Mutations in a nanobody against thioredoxin

The target was thioredoxin, with this sequence: MRELTLYNEDNFREIERHEGVAVVRFSAPWCPPCQMSEDIFNHFAEQIESDIKVGKVNVDLAPVLTTKYEIWGMPSVLMFKDGQLVQRIPGVKSAGFYQQALLELKKGQ

The starting nanobody, numbered sequentially along its chain like the target, was: QLQLVESGGGLVQAGGSMRLSCAASRNIEYDGVGWHRQAPGKQRELVAKIIFKLLLYADSVKGRFTISRDNTKNTVYLQMNSLKVEDTAVYYCAAQDGLSGELYWGQGTQVTVSS

The two are predicted to dock like this:
């Protein structure tokens, strides 16, 4: 079982300096769409390669990141390549949607 | 589906105040909601937004504008104080649905600040 790193302003540089792919979910525990989709995202995260960084941000505890990455609604999944934001996926999506988005990102190497 | 209807715009003297309202067609408590504006000849820009408990403002309006939400009325407000001529614009309400991720816009309301 893969544990998801909790990111905030103190450690998000690990994503921004990562050479490779990272996937980060912005959410909050009180948010019903976030609650509905948590298991979907966790299932997706367990199925991806171990060299991909996967984590989450609690928006209540990371207002600077929420502003910087222009989060509107929750949840939102952001995908990074070599520290740059390249994919923004707002809303609740299937694990297959995230898998396809990740595949497209990797093909653009 | 989400429908947004703005109201409260009009003509106001510089230094004055005005409150805009945005009525939503359903509960928006968990949506990202906010206000944008577009001045003549300029691009639409963010003015203020609410992401549940986070309130975010453009630098140009900090200290003068206040965004708020009344979830019992499905309504978002923008209180605008100390208005300046450069605040003249069409103001648009926007919301991003947390389930679908779709971004919805109102039709806009004109605010005109005269000197």
């Amino acid at each position: 079982m893969r544990e998801l790193t909790l990111y905030n302003e103190d450690n998000f540089r690990e994503i921004e300096r990562h050479e490779g792919v990272a996937v980060v979910r912005f959410s909050a525990p009180w948010c019903p769409p976030c609650q509905m989709s948590e298991d979907i995202f966790n299932h997706f995260a367990e199925q991806i390669e171990s060299d991909i960084k996967v984590g989450k941000v609690n928006v209540d505890l990371a207002p600077v990141l929420t502003t910087k990455y222009e989060i509107w609604g929750m949840p939102s999944v952001l995908m990074f390549k070599d520290g740059q934001l390249v994919q923004r996926i707002p809303g609740v999506k299937s694990a297959g949607f995230y898998q396809q988005a990740l595949l497209e990102l990797k093909k653009g190497q | 589906q989400l429908q947004l209807v703005e109201s409260g715009g009009g003509l106001v003297q510089a230094g004055g105040s005005m409150r805009l309202s945005c009525a939503a067609s359903r509960n928006i408590e968990y949506d990202g909601v906010g206000w944008h504006r577009q001045a003549p000849g300029k691009q639409r820009e963010l003015v203020a937004k609410i992401i549940f408990k986070l309130l975010l403002y453009a630098d140009s309006v900090k200290g003068r504008f206040t965004i708020s939400r009344d979830n019992t009325k499905n309504t978002v407000y923008l209180q605008m104080n100390s208005l300046k001529v450069e605040d003249t614009a069409v103001y648009y309400c926007a919301a991003q649905d947390g389930l679908s991720g779709e971004l919805y816009w109102g039709q806009g309301t004109q605010v005109t600040v005269s000197s």

Nothing here was measured in an experiment; both the structures and the effects on binding are computed predictions.

Where L99W was made, the binder's predicted affinity climbed. In the starting design, our first template, Leu99 of the CDR3 loop lay against the target's Pro33 and Met36 and formed a backbone-to-backbone hydrogen bond with its Val92. Tryptophan kept all of that and added packing against target Pro32 and Val92. Its broad ring probably covered this nonpolar patch more fully, and this variant became the template.

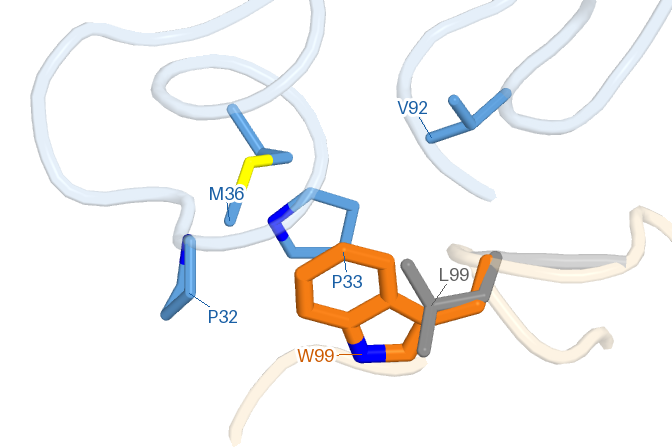
L99W is shown with target Pro32, Pro33, Met36 and Val92, the old side chain in gray, the new one in orange and the target's residues in blue. Only one of the repeated predictions is pictured each time, with dashes for its possible hydrogen bonds; the discussion ignores those that don't recur across predictions.

Under L54I, computed affinity for the target held steady. Leu54, in the binder's CDR2, rested on Pro63 and Thr66 in a helical part of the target. Isoleucine touched both and also reached target Val59, but that brought no clear benefit, so the template kept its leucine.

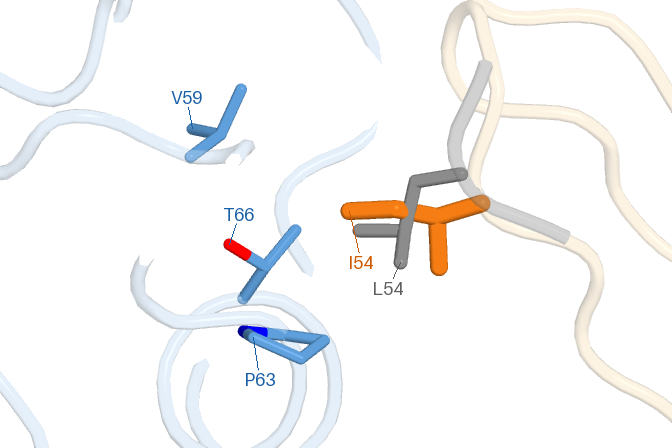
L54I is shown beside target Val59, Pro63 and Thr66.

The W99V variant was predicted to bind the target worse. Valine preserved the backbone hydrogen bond and the contact with target Pro33, but lost the packing on Pro32, Met36 and Val92. It was apparently too short to span the patch, which fits the earlier gain from a larger side chain. Trp99 stayed.

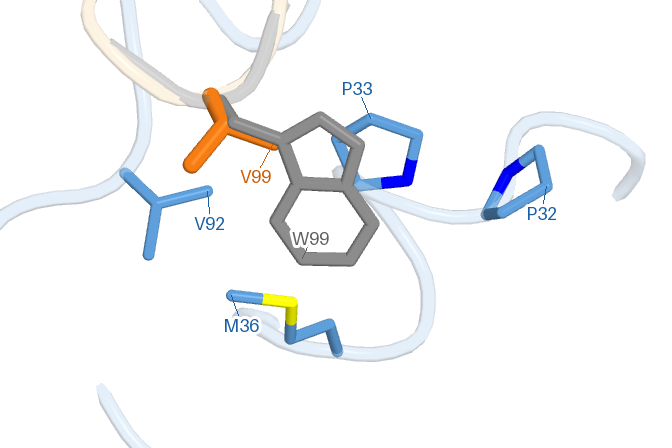
W99V is shown with target Pro32, Pro33, Met36 and Val92.

Checked in silico, Y30F looked like a wash. The binder's Tyr30, in CDR1, sat against the target's Trp30 and Pro32, and phenylalanine did the same. The two side chains differ only by a hydroxyl group, which seemed to contribute little here. The template was unchanged.

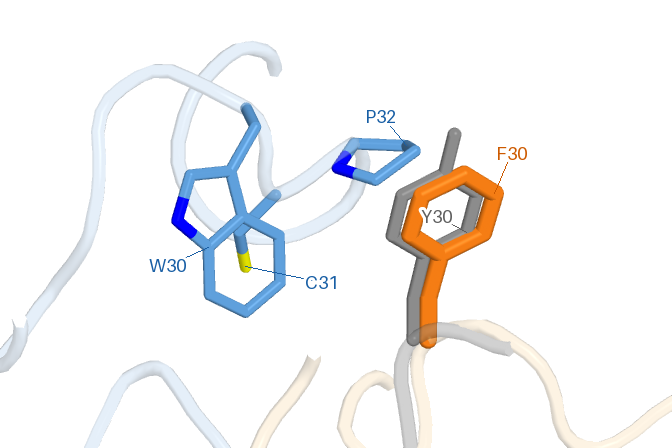
Y30F is shown next to target Trp30, Cys31 and Pro32.

Where L54M was made, modelled affinity was preserved. Methionine met the same target residues as leucine, Pro63 and Thr66. A longer, more flexible hydrophobic chain seemed to find nothing more to hold, and it was not carried forward.

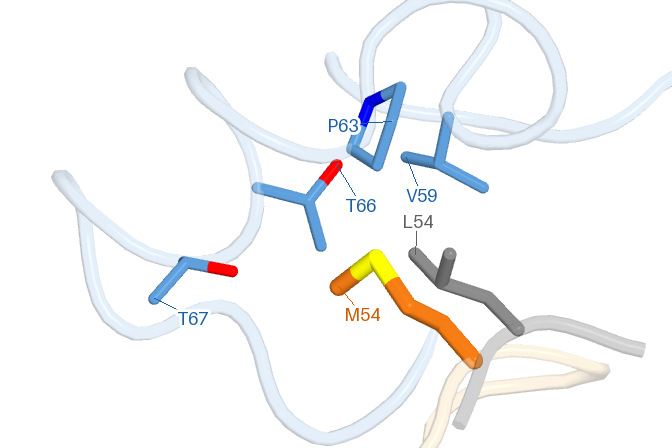
L54M is shown with target Val59, Pro63, Thr66 and Thr67.

Under L103W, predicted affinity went up. Leu103, in the binder's CDR3, had made no consistent contact with the target, whereas tryptophan reached the target's Trp72. The binder's Ala94 lost its packing on that same residue. Contact between two large aromatic rings plausibly outweighed what a methyl group had offered, and Trp103 joined the template.

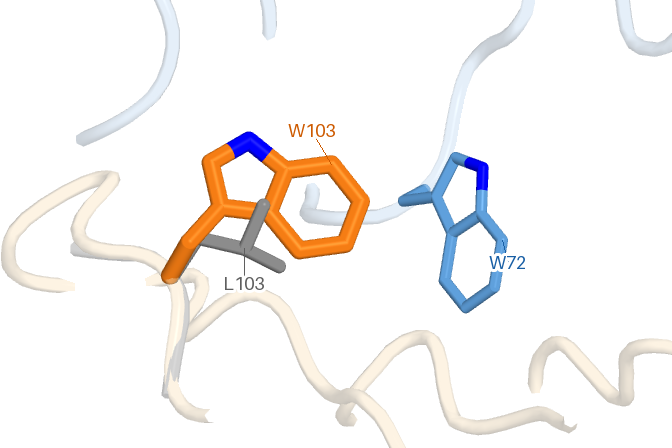
L103W is shown beside target Trp72.

The A94V variant was expected to bind about equally well. Ala94, in the binder's CDR3, now only grazed target Trp72, and valine restored the packing. With several binder side chains already around that ring, there may have been little left to gain. The template kept alanine.

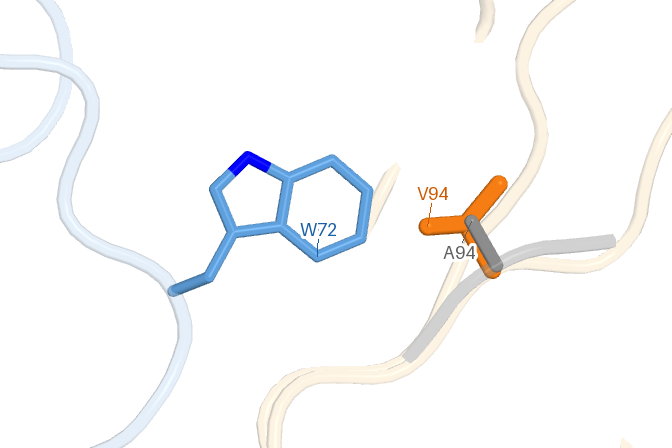
A94V is shown with target Trp72.

Checked in silico on this newer template, L54I looked like an upgrade. Isoleucine lay on target Pro63 and Thr66, just as leucine had. The differences appeared elsewhere in CDR2, where the binder's Ile51 gained contact with target Ile71 and Trp72, and its Phe52 with target Asp60. Isoleucine branches closer to the backbone and may have nudged the loop into a better fit. The same mutation had been neutral before Trp103 arrived, so its value seemed to depend on context. This time it was carried forward.

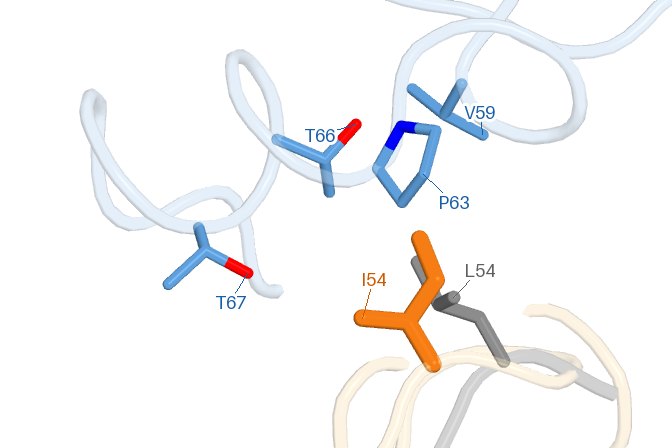
L54I is shown with target Val59, Pro63, Thr66 and Thr67.

Where Y30Q was made, the binder's computed affinity slipped. In this template its Tyr30 covered the target's Trp30, Cys31 and Pro32. Glutamine held on to Trp30 and touched Pro33, but let go of Cys31 and Pro32, and the binder's Leu56 also came away from target Thr67. A flexible polar chain was probably a poor substitute for a flat ring on this nonpolar surface. Tyrosine remained.

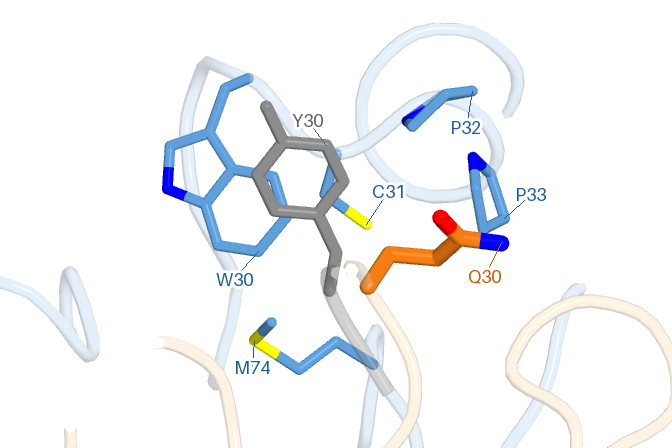
Y30Q is shown among target Trp30, Cys31, Pro32, Pro33 and Met74.

Under G98D, predicted affinity went down sharply. The binder's Gly98, in CDR3, lay close to target Pro33, Gly73, Met74, Pro75, Gly91 and Val92 while only brushing them. With aspartate, the complex could not be modelled reliably, so there were no new contacts to interpret. A likely explanation is that this snug, largely nonpolar spot had no room for the side chain, and burying a charge would have added to the cost. Glycine was kept.

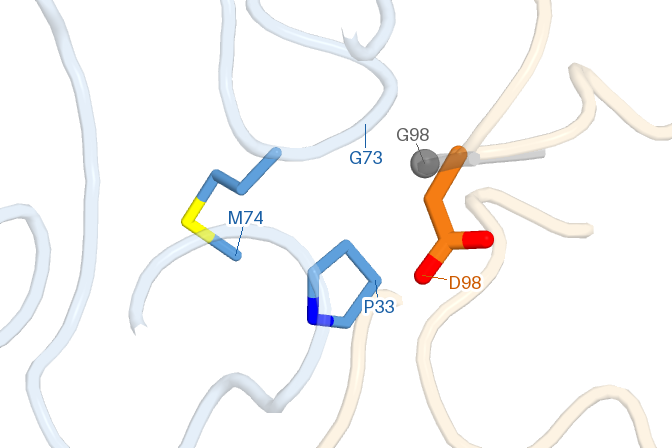
G98D is shown with target Pro33, Gly73 and Met74.

The G32L variant was predicted to bind far worse. Gly32, in the binder's CDR1, made a backbone-to-backbone hydrogen bond with target Trp72, which requires the two chains to come close. Leucine gave no trustworthy bound structure. Its bulk may have blocked that approach, or the loop may have needed a shape that glycine adopts more easily. The mutation was dropped.

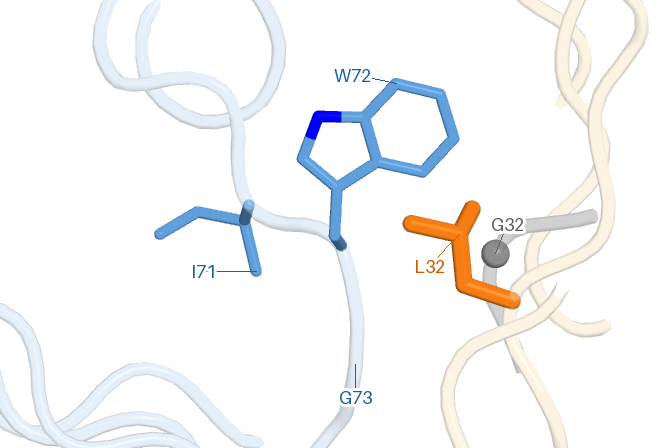
G32L is shown beside target Ile71, Trp72 and Gly73.

Checked in silico, Y30F + K49R looked like a downgrade. The binder's Phe30 kept target Trp30 and Pro32 but lost Cys31. In CDR2, Arg49 did what lysine had done, hydrogen bonding to the backbone of target Ile71 and lying against Trp72, while the binder's Ile54 picked up target Val59. These contacts did not readily explain the loss. Because Y30F had been neutral earlier, suspicion fell on the bulkier arginine, though it was not tested alone. Neither mutation was kept.

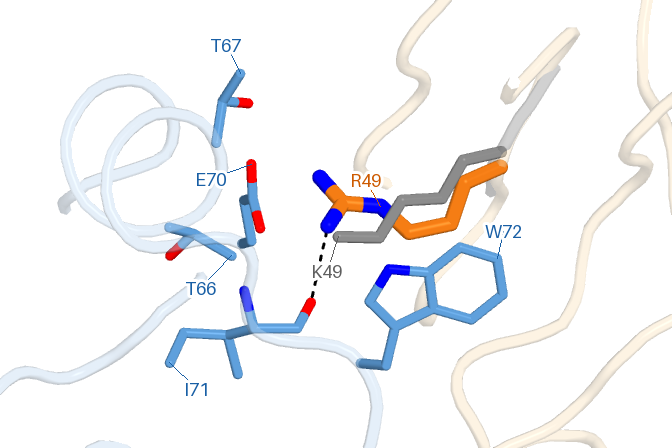
K49R is shown with target Thr66, Thr67, Glu70, Ile71 and Trp72.

Where I51L + F52G was made, modelled affinity climbed. In the binder's CDR2, Ile51 had touched target Thr66, Ile71, Trp72 and Met74, and leucine retained only Ile71 and Met74. Next door, Phe52 had leaned on target Trp30 and Asp60, whereas glycine only skimmed Trp30. So the prediction improved as contacts were lost, and the contacts alone cannot tell us why. Perhaps the loop sat with less strain. Neither mutation could be credited separately, and both entered the template.

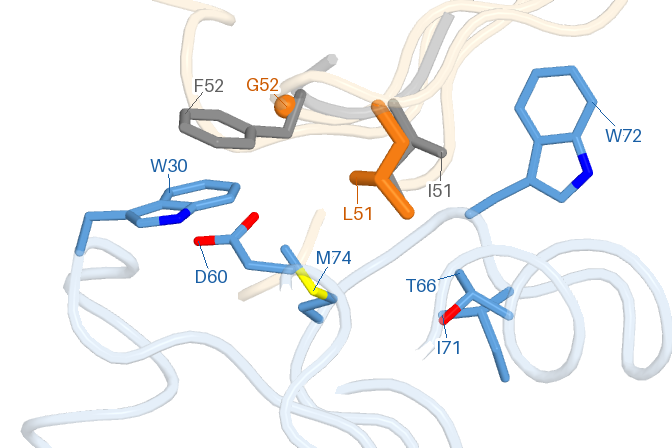
I51L + F52G is shown with target Trp30, Asp60, Thr66, Ile71, Trp72 and Met74.

Under G98F, computed affinity fell steeply. In place of glycine's light touches across the site, phenylalanine pressed on target Pro33. The binder's Leu51 gained target Trp72, but its Gln96 lost packing on target Gly73 and its Trp99 lost target Pro32. The ring seemed to wedge its CDR3 neighbours away from the surface. Since an uncharged residue had now fared badly here too, crowding looked like the common cause. Gly98 stayed.

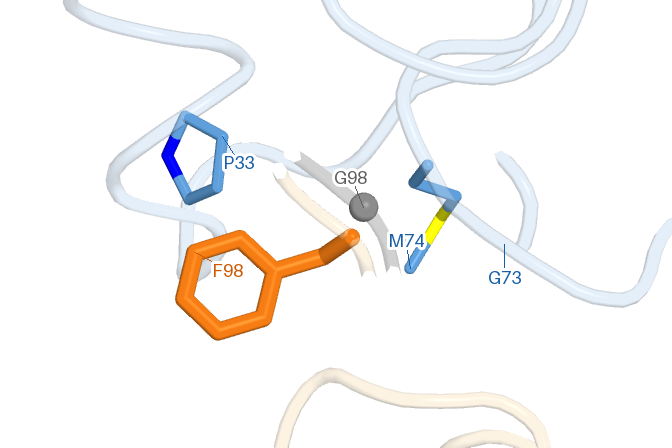
G98F is shown next to target Pro33, Gly73 and Met74.

The K49G + G98P variant was expected to bind much worse. Glycine at binder position 49 gave up lysine's hydrogen bond to target Ile71 and scarcely reached Trp72. Pro98 rested on target Pro33, which glycine had only brushed, and the binder's Leu51 gained target Trp72 and Gly73. Removing the lysine could have done the damage, as could putting a rigid ring into the tight space at 98, and this variant could not separate the two. The template was left as it was.

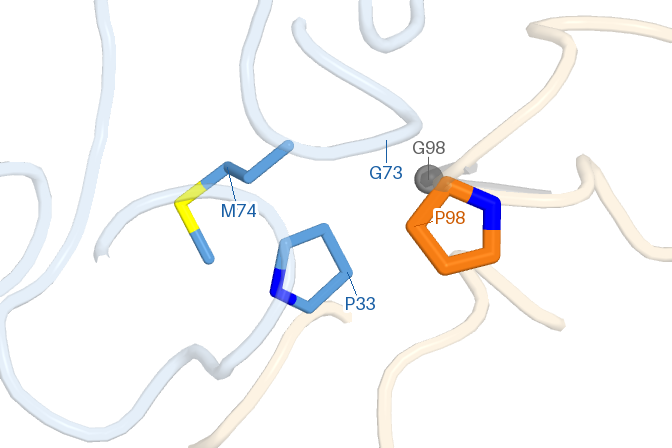
G98P is shown with target Pro33, Gly73 and Met74.

Checked in silico on the current template, Y30F by itself looked like an even trade. Phenylalanine matched tyrosine's contacts with target Trp30, Cys31 and Pro32, again suggesting that the ring mattered more than the hydroxyl. The binder kept Tyr30.

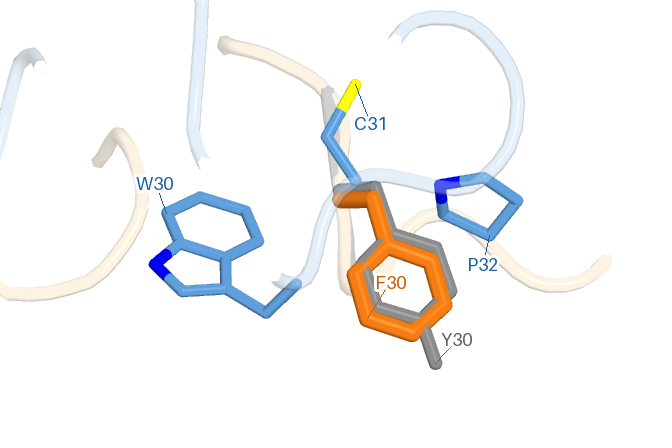
Y30F is shown beside target Trp30, Cys31 and Pro32.

The best design overall carried I51L + F52G + L54I + L99W + L103W. It was predicted to bind far better than the starting nanobody, and its interface was modelled with confidence. Its sequence was: QLQLVESGGGLVQAGGSMRLSCAASRNIEYDGVGWHRQAPGKQRELVAKILGKILLYADSVKGRFTISRDNTKNTVYLQMNSLKVEDTAVYYCAAQDGWSGEWYWGQGTQVTVSS

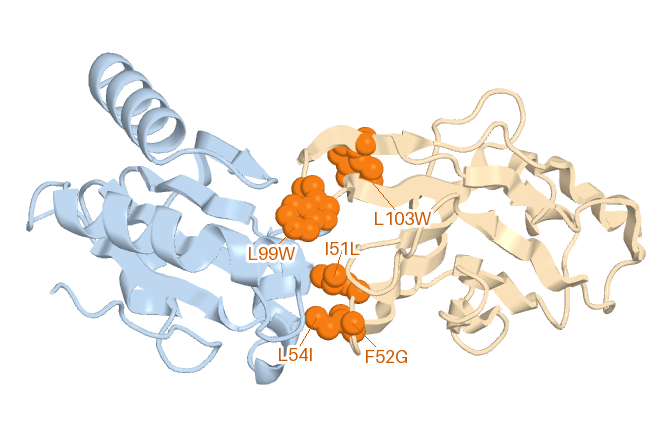
The whole final complex is shown with the target in pale blue, the binder in pale orange and the side chains that differ from the start as orange spheres.

So what did thioredoxin want from a binder? The predictions favored large aromatic side chains on its nonpolar surfaces: tryptophan at binder position 99, over target Pro32, Pro33, Met36 and Val92; tryptophan at 103, against target Trp72; and tyrosine or phenylalanine at 30, on target Trp30, Cys31 and Pro32. Target Trp72 was a hub, also contacted by the binder's framework residues His36 and Leu46 and by its Lys49 and Gln96. Hydrogen bonds tied the binder's Gly32, Lys49, Gln96 and Trp99 to the target's backbone, and its Ser100 to target Lys93. In CDR2, the predictions favored medium-sized hydrophobic residues, with isoleucine at 54 in the right context and Leu51 paired with Gly52.

They argued against replacing the binder's Gly32 or Gly98, where the chains came close, against a small side chain at 99, and against trading the ring at 30 for a flexible polar one. Lys49 seemed best left alone, although it was only ever changed alongside another residue. Extra contact did not by itself improve predicted binding, and bulk appeared to help only where there was both room for it and target surface left to cover.